User: The target is a trichome birefringence-like C-terminal domain-containing protein from rosids, possibly just one domain of it, and the binder is a 69-residue minibinder.

Target sequence: MFVGDSLSLNQWQSLTCMLHTANPLVQYKSVRVGDLSVFSFPAYNLKIMFSRNAFLVDIVGTSVGRVLQLDSVRGATLWKNVDVLIFNTWHWWLHTGRKQPWDLIQDGQVLVKDMNRLVAYEKALNTWAKWVDTNVDPAKTRVFFQGVSPDHNK

Starting binder: ELLLILFWGNHVVFIFEERGRLIVRLSDGRVFTARDRVVVEDGNWVFTLERTDRPNVYLILMYERPRHQ

Predicted starting complex, target first:
Amino acid sequence: MFVGDSLSLNQWQSLTCMLHTANPLVQYKSVRVGDLSVFSFPAYNLKIMFSRNAFLVDIVGTSVGRVLQLDSVRGATLWKNVDVLIFNTWHWWLHTGRKQPWDLIQDGQVLVKDMNRLVAYEKALNTWAKWVDTNVDPAKTRVFFQGVSPDHNK
Amino acid sequence: ELLLILFWGNHVVFIFEERGRLIVRLSDGRVFTARDRVVVEDGNWVFTLERTDRPNVYLILMYERPRHQ
Repeated sequence: MFVGDSLSLNQWQSLTCMLHTANPLVQYKSVRVGDLSVFSFPAYNLKIMFSRNAFLVDIVGTSVGRVLQLDSVRGATLWKNVDVLIFNTWHWWLHTGRKQPWDLIQDGQVLVKDMNRLVAYEKALNTWAKWVDTNVDPAKTRVFFQGVSPDHNK
Repeated sequence: ELLLILFWGNHVVFIFEERGRLIVRLSDGRVFTARDRVVVEDGNWVFTLERTDRPNVYLILMYERPRHQ
């Protein structure tokens, strides 16, 4: 399962396209349920999935705006019982553009209007790492994380 | 065992793990292997795969080397 933004979507699309092109006579299924896209080859017992989750942690619409909840990963229920997970979310975290998808940031019980982007990313990664330690069976699931390039990881 | 297929630049990258070693194969036939950290270079572009402190968690980096002036 690919988890992330448009970069992760591009990986999923390229892989599914390559597999379909290589096996044009083999029956496949492609479905989308909300933010989850599933490509299946039933004959091979193979599913290739994409889950849109640009920030790992939850963004929730509220009466006061969109809240980035740094300690919440309720979207992670989709990540359970998967043989291979690959996360690529650094792009939007480190993007300094004008279009952030939240209005407020929640860190525990504290609600703030803004936070240093790297500080917020570190907190989100810690929440993600705790989820992985608690919920992922190391004997059944392999996790790949795409990190920041050395030029950005200072 | 095949773990993951990724697209990197003009390459399709195949990631395997066998007998405690990481194996990265490119679509052009080049093969790279190491126990803990594989580095693949294509011009100024670098792909790395490495183990972490957790036995089932791996780190991937894809980057361009800094230019020297």

What does the site look like?

Model: It centres on a target strand running from Arg142 to Gln146, which pairs with the binder's seventh strand through backbone hydrogen bonds. The binder's first strand lies against target Ile86, Phe144 and a helix bearing Gln11, Ser14, Leu15 and Met18. All structures and binding effects here are predictions from computer models, not measurements.

User: What happens to affinity when the binder gets leucine in place of Phe7, lysine in place of Arg54 and glutamine in place of Leu61?

Model: Predicted affinity falls. Leu7 loses the ring's packing against target Gln11, Leu15 and Met18. Lys54 preserves the salt bridge to target Asp133, while Gln61 trades packing on Gly147 for a hydrogen bond to the Ser149 backbone. Reduced helix coverage is a plausible cause, though the mutations come together. None is kept.

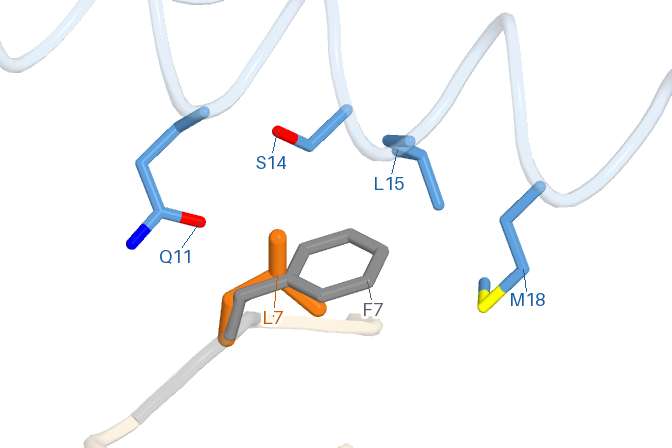
Leucine (orange) replaces binder Phe7 (gray) beside target Gln11, Ser14, Leu15 and Met18 (blue). Dashes in these pictures mark polar contacts in a single prediction; the text counts only contacts that most of the models share.

User: Does a variant with isoleucine in place of Val38, alanine in place of Leu49 and glutamate in place of Met62 hold on more tightly?

Model: Seemingly not; its modelled grip loosens. Position 38 makes no lasting contact, and Ala49 no longer reaches target Phe144. Glu62 gains hydrogen bonds to target Gln146 and Gly147, but binder Glu17 loses its salt bridge to Arg142. The gains apparently fail to cover the losses.

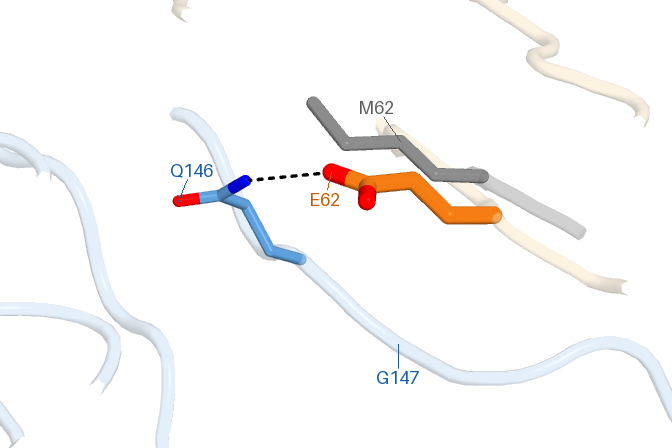
Glutamate in place of binder Met62, with target Gln146 and Gly147.

User: True or false: compared with the working design, arginine in place of Glu64 changes binding very little.

Model: True, as predicted. Neither side chain, at this spot on the seventh strand, touches the target consistently, which probably explains why reversing the charge hardly matters. Glu64 stays.

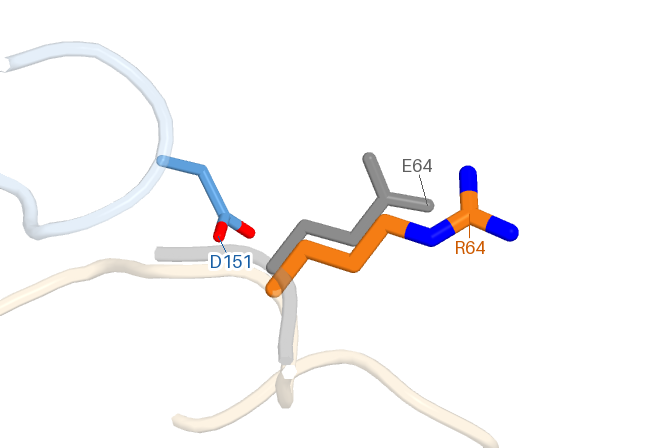
Arginine in place of binder Glu64, with target Asp151.

User: True or false: phenylalanine in place of Leu4 strengthens binding.

Model: False; predicted binding gets weaker. Both residues pack against target Ile86 and Phe144, so the ring finds no new partner, and neighbouring binder Leu6 shifts from Ile86 to Gln11. The ring may be too bulky here, but the contacts don't settle it.

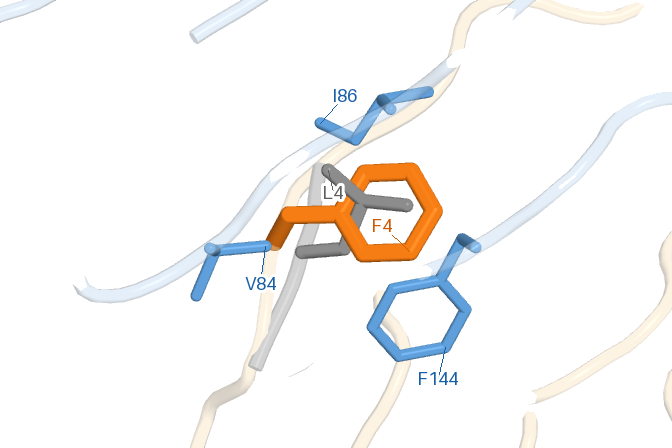
Phenylalanine in place of binder Leu4, with target Val84, Ile86 and Phe144.

User: What would you expect from methionine in place of Leu3, isoleucine in place of Leu4 and leucine in place of Ile60?

Model: Probably nothing; computed binding is about the same. Met3 still lies on target Arg142 and Phe144, Ile4 adds Val84 to its partners, and Leu60 retains the packing and strand pairing of Ile60. Similar hydrophobic side chains seem acceptable around Phe144, but the working design stays unchanged.

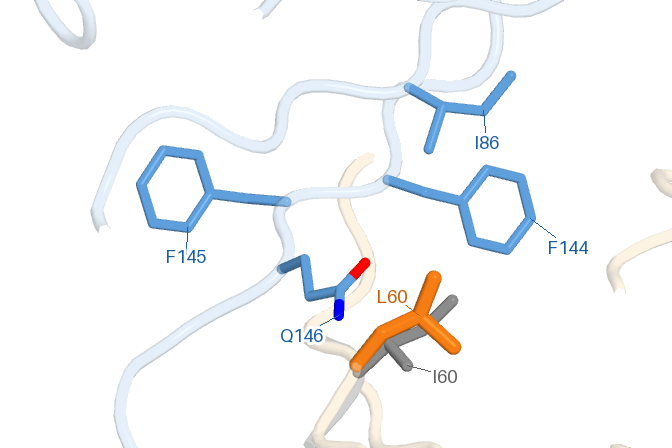
Leucine in place of binder Ile60, with target Ile86, Phe144, Phe145 and Gln146.

User: Would lysine in place of Leu4, isoleucine in place of Tyr58 and isoleucine in place of Leu59 be worth keeping?

Model: No, predicted binding declines sharply, and the binder cannot be placed reliably. Originally, Leu4 meets target Ile86 and Phe144, Tyr58 covers Arg142 and Phe144, and Leu59 touches Phe145. Putting a charge in a hydrophobic patch and removing an aromatic ring could each be costly.

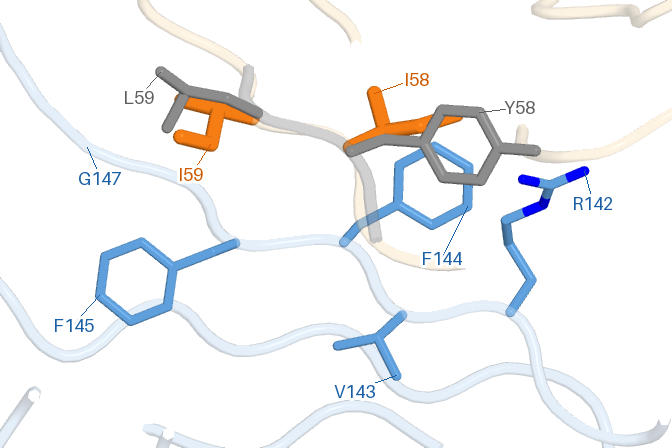
Isoleucines in place of binder Tyr58 and Leu59, with target Arg142 through Phe145 and Gly147.

User: What happens to affinity with aspartate in place of Gly20, isoleucine in place of Val38 and arginine in place of Trp45?

Model: Computed affinity holds steady. None of these positions, in a loop and the fifth and sixth strands, engages the target before or after, so even drastic chemical changes may go unnoticed. They are not carried forward.

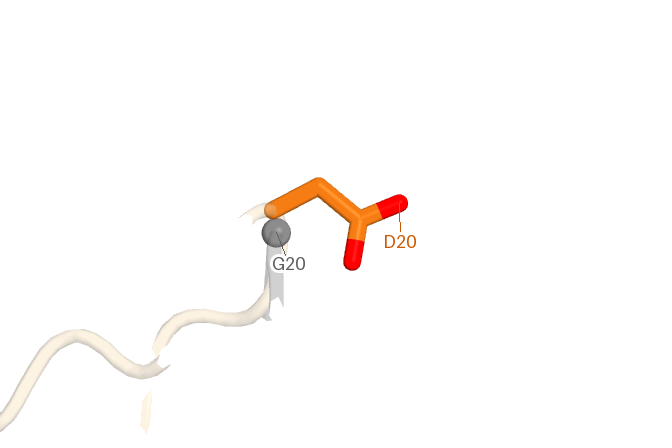
Aspartate in place of binder Gly20, with no target residue near enough to show.

User: Does proline in place of Ile5, with aspartate in place of Asn10 and lysine in place of Arg35, tighten the hold?

Model: Seemingly not; the predicted grip stays similar. Pro5 keeps target Leu15 but lets go of Met18, and loop positions 10 and 35 stay off the target. Binder Leu6 also leaves Ile86, so neither lost contact looks essential. The working design stands.

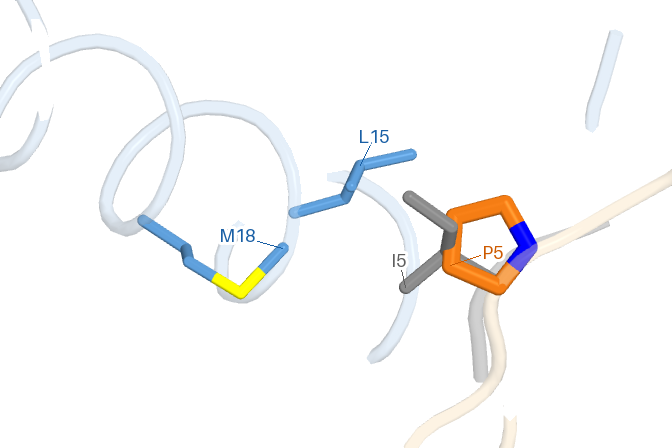
Proline in place of binder Ile5, with target Leu15 and Met18.

User: True or false: leucine in place of Ile5, aspartate in place of Glu17 and lysine in place of Asn56 change binding very little.

Model: False; modelled binding deteriorates greatly, leaving no trustworthy arrangement to inspect. In the working design, Asn56 rests on target Pro138 and hydrogen-bonds to the Thr141 backbone, which a long, charged lysine might not manage. The shorter Asp17 might also miss Arg142. Position 5 tolerated proline, making it a less likely culprit, but no cause is isolated.

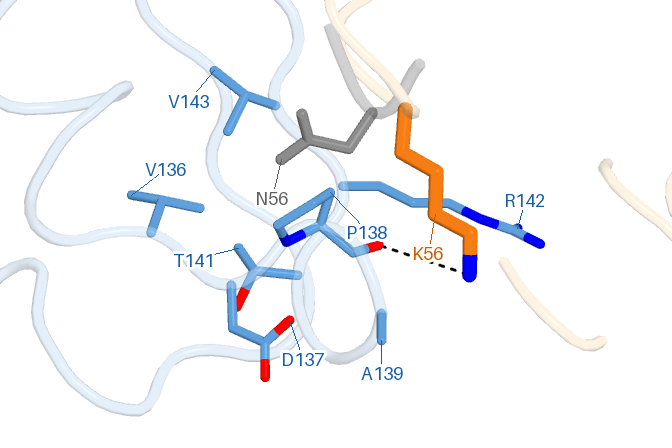
Lysine in place of binder Asn56, with target residues including Pro138, Thr141 and Val143.

User: True or false: phenylalanine in place of Tyr58 strengthens binding.

Model: False; predicted binding is essentially unchanged. Removing the hydroxyl ends a hydrogen bond to target Arg142, but the ring still covers Arg142 and Phe144, and the backbone still pairs with Val143 and Phe145. The hydroxyl appears dispensable, though Tyr58 stays.

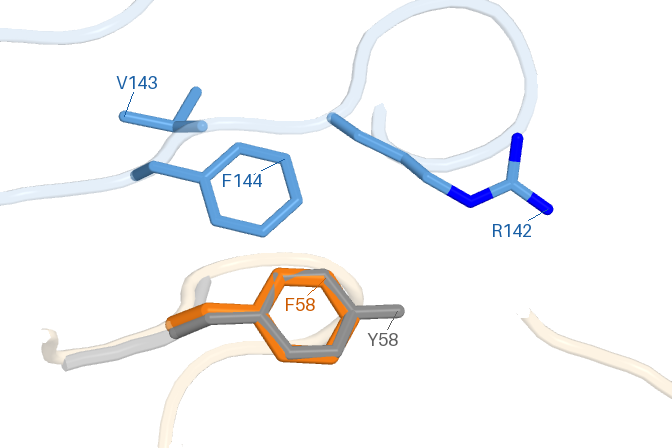
Phenylalanine in place of binder Tyr58, with target Arg142, Val143 and Phe144.

User: What should tyrosine in place of Glu1, threonine in place of Ile60 and isoleucine in place of Tyr63 do to binding?

Model: Probably weaken it, by the prediction. Tyr1 gives up the salt bridge to target Arg142. The small, polar Thr60 maintains strand pairing but stops packing on Phe144 and Gln146, and Ile63 loses Pro150. Backbone pairing may need side-chain packing to support it, though the blame can't be divided.

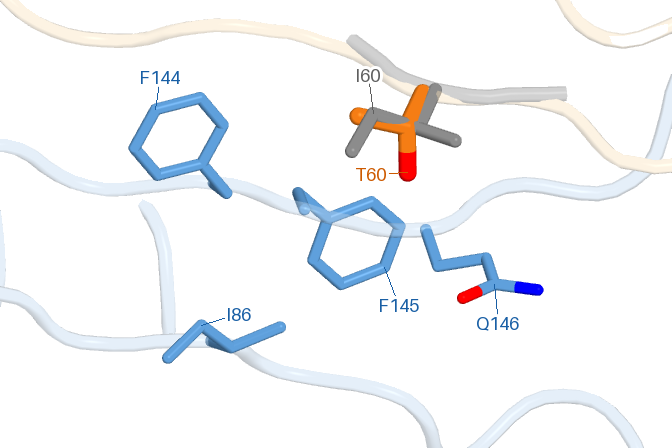
Threonine in place of binder Ile60, with target Ile86, Phe144, Phe145 and Gln146.

User: Would glutamine in place of Glu64 be worth adopting?

Model: Not especially; predicted binding barely changes. Like glutamate and arginine, the neutral amide finds no steady partner on the target.

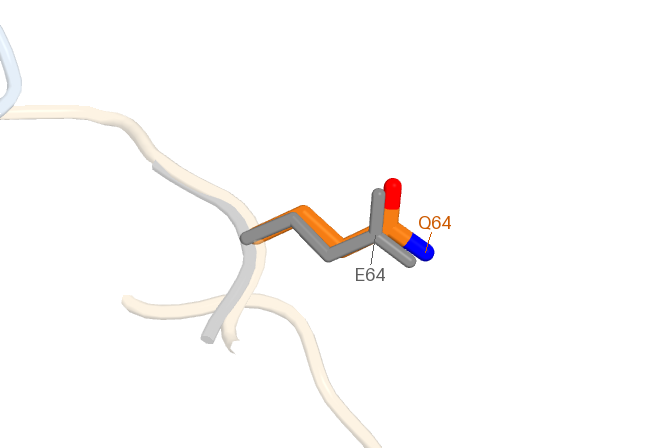
Glutamine in place of binder Glu64, with no target residue within drawing range.

User: What happens to affinity with leucine in place of Phe7 on its own?

Model: Modelled affinity falls. Leu7 retains the backbone hydrogen bond to target Gln11 and touches Ser14 and Met18, but no longer packs against Gln11 or Leu15. This mutation alone is enough to cause a drop, suggesting that the broad ring spans the helix better. Phe7 stays.

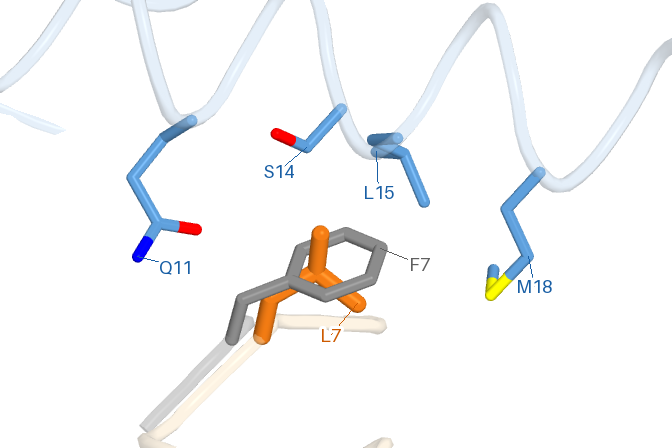
Leucine in place of binder Phe7, with target Gln11, Ser14, Leu15 and Met18.

User: Does the variant with tyrosine in place of Leu6 hold on more tightly?

Model: Seemingly yes; predicted binding improves. Leu6, in the first strand, touches only target Ile86, a contact that many variants lose. Tyr6 packs against Phe2, Gln11 and Ile86, and hydrogen-bonds to Gln146. Its ring apparently fills spare room while its hydroxyl finds a polar partner. This becomes the working design.

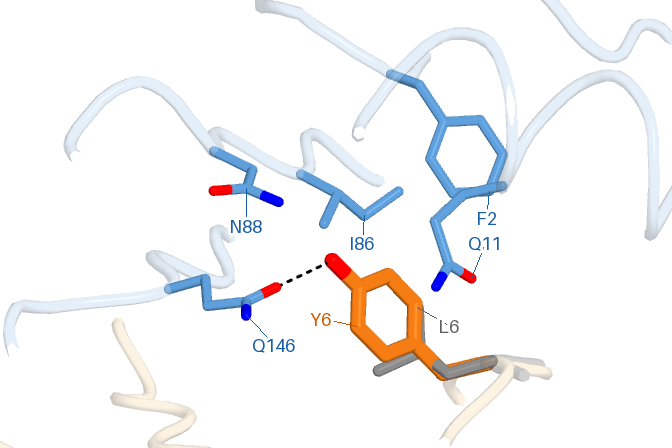
Tyrosine in place of binder Leu6, with target Phe2, Gln11, Ile86, Asn88 and Gln146.

User: True or false: with Tyr6 present, arginine in place of Glu64 changes binding very little.

Model: True, the prediction is about the same. Glu64 has no regular partner, and Arg64 only grazes target Asp151, seemingly too lightly for the opposite charges to help. It is not adopted.

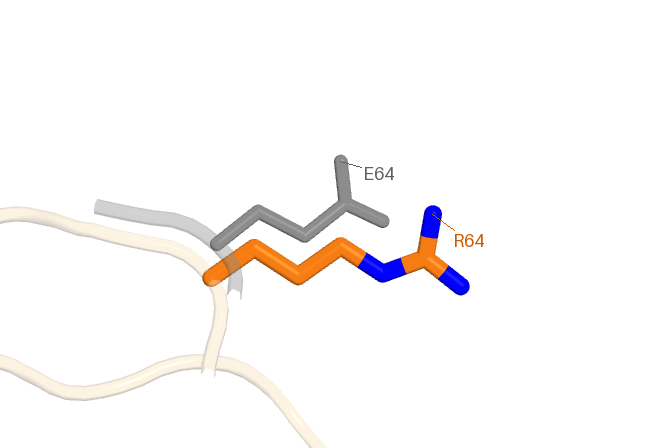
Arginine in place of binder Glu64, with no target residue close enough to appear.

User: True or false: serine in place of Glu1, glutamine in place of Leu59 and serine in place of His68 strengthen binding.

Model: True, computed binding improves. Ser1 drops the salt bridge to target Arg142, Gln59 packs on Phe145 as leucine did, and loop position 68 remains unengaged. These contacts don't explain the gain, although they suggest Glu1's salt bridge is expendable. All three mutations join the working design.

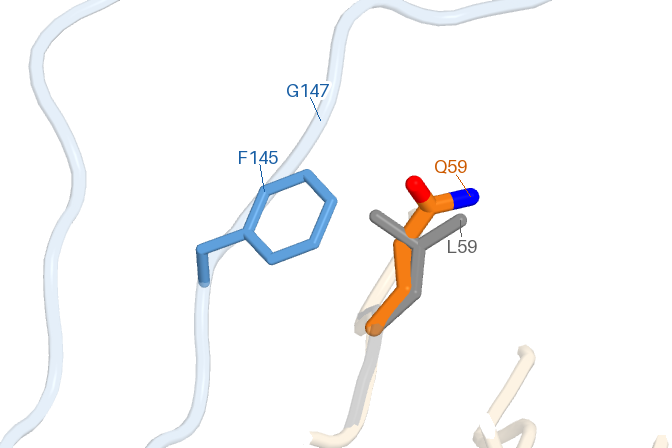
Glutamine in place of binder Leu59, with target Phe145 and Gly147.

User: What would you expect from leucine in place of Tyr6, leucine in place of Gln59 and proline in place of Met62?

Model: Probably much weaker binding, according to the model. Leu6 merely brushes target Phe2, Gln11 and Ile86 and loses the hydrogen bond to Gln146. Leu59 and Pro62 still touch Phe145 and Gln146, respectively, but binder Ile15 leaves Phe144 and Tyr63 leaves Pro150. Besides the loss of Tyr6, proline may distort the pairing strand. The variant is rejected.

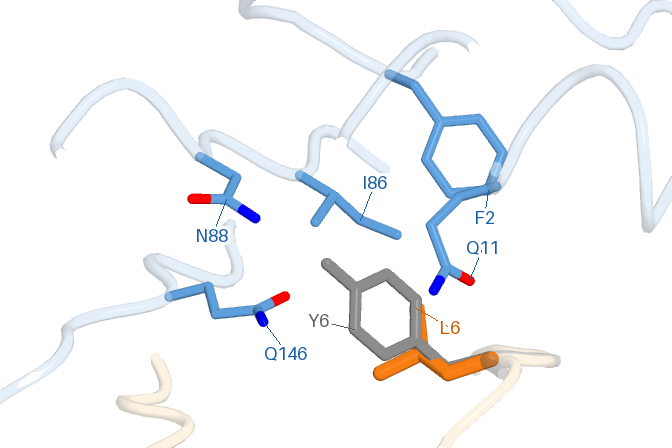
Leucine in place of binder Tyr6, with target Phe2, Gln11, Ile86, Asn88 and Gln146.

User: Which design comes out best overall?

Model: The one carrying Ser1, Tyr6, Gln59 and Ser68. It is predicted to bind better than the starting design, with a confidently modelled interface.

Final binder: SLLLIYFWGNHVVFIFEERGRLIVRLSDGRVFTARDRVVVEDGNWVFTLERTDRPNVYQILMYERPRSQ

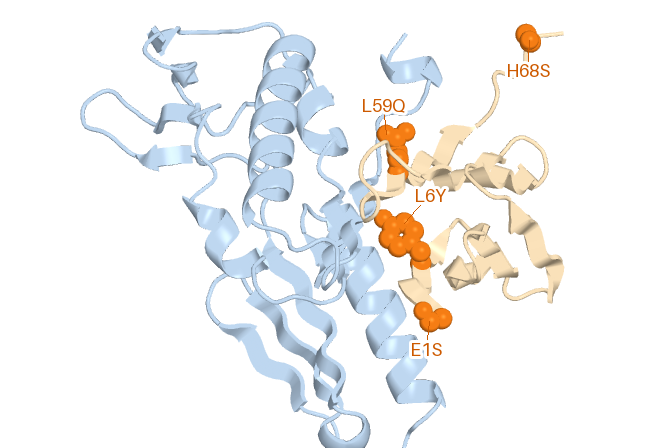
The final complex, with the target pale blue, the binder pale orange and side chains that differ from the start as orange spheres.

User: So what does this target want from a binder?

Model: The predictions favor a binder strand paired with target Val143, Phe145 and Gly147, supported by hydrophobic packing around Phe144. That means an aromatic ring at binder position 58, with or without a hydroxyl, and medium-sized hydrophobic side chains at 3, 4, 49 and 60. The clearest single-mutation evidence supports tyrosine at 6, reaching target Phe2, Ile86 and Gln146, and phenylalanine at 7, spanning the helix.

They also favor retaining binder Glu17, Asn56 and Tyr63, and including Ser1, Gln59 and Ser68, though these were changed only in groups. Position 64 seems indifferent to charge.

Avoid phenylalanine at binder position 4 and leucine at 7. On the evidence of combined mutations, be wary of lysine at 4 or 56, isoleucine at 58, small side chains at 49 or 60, and proline at 62.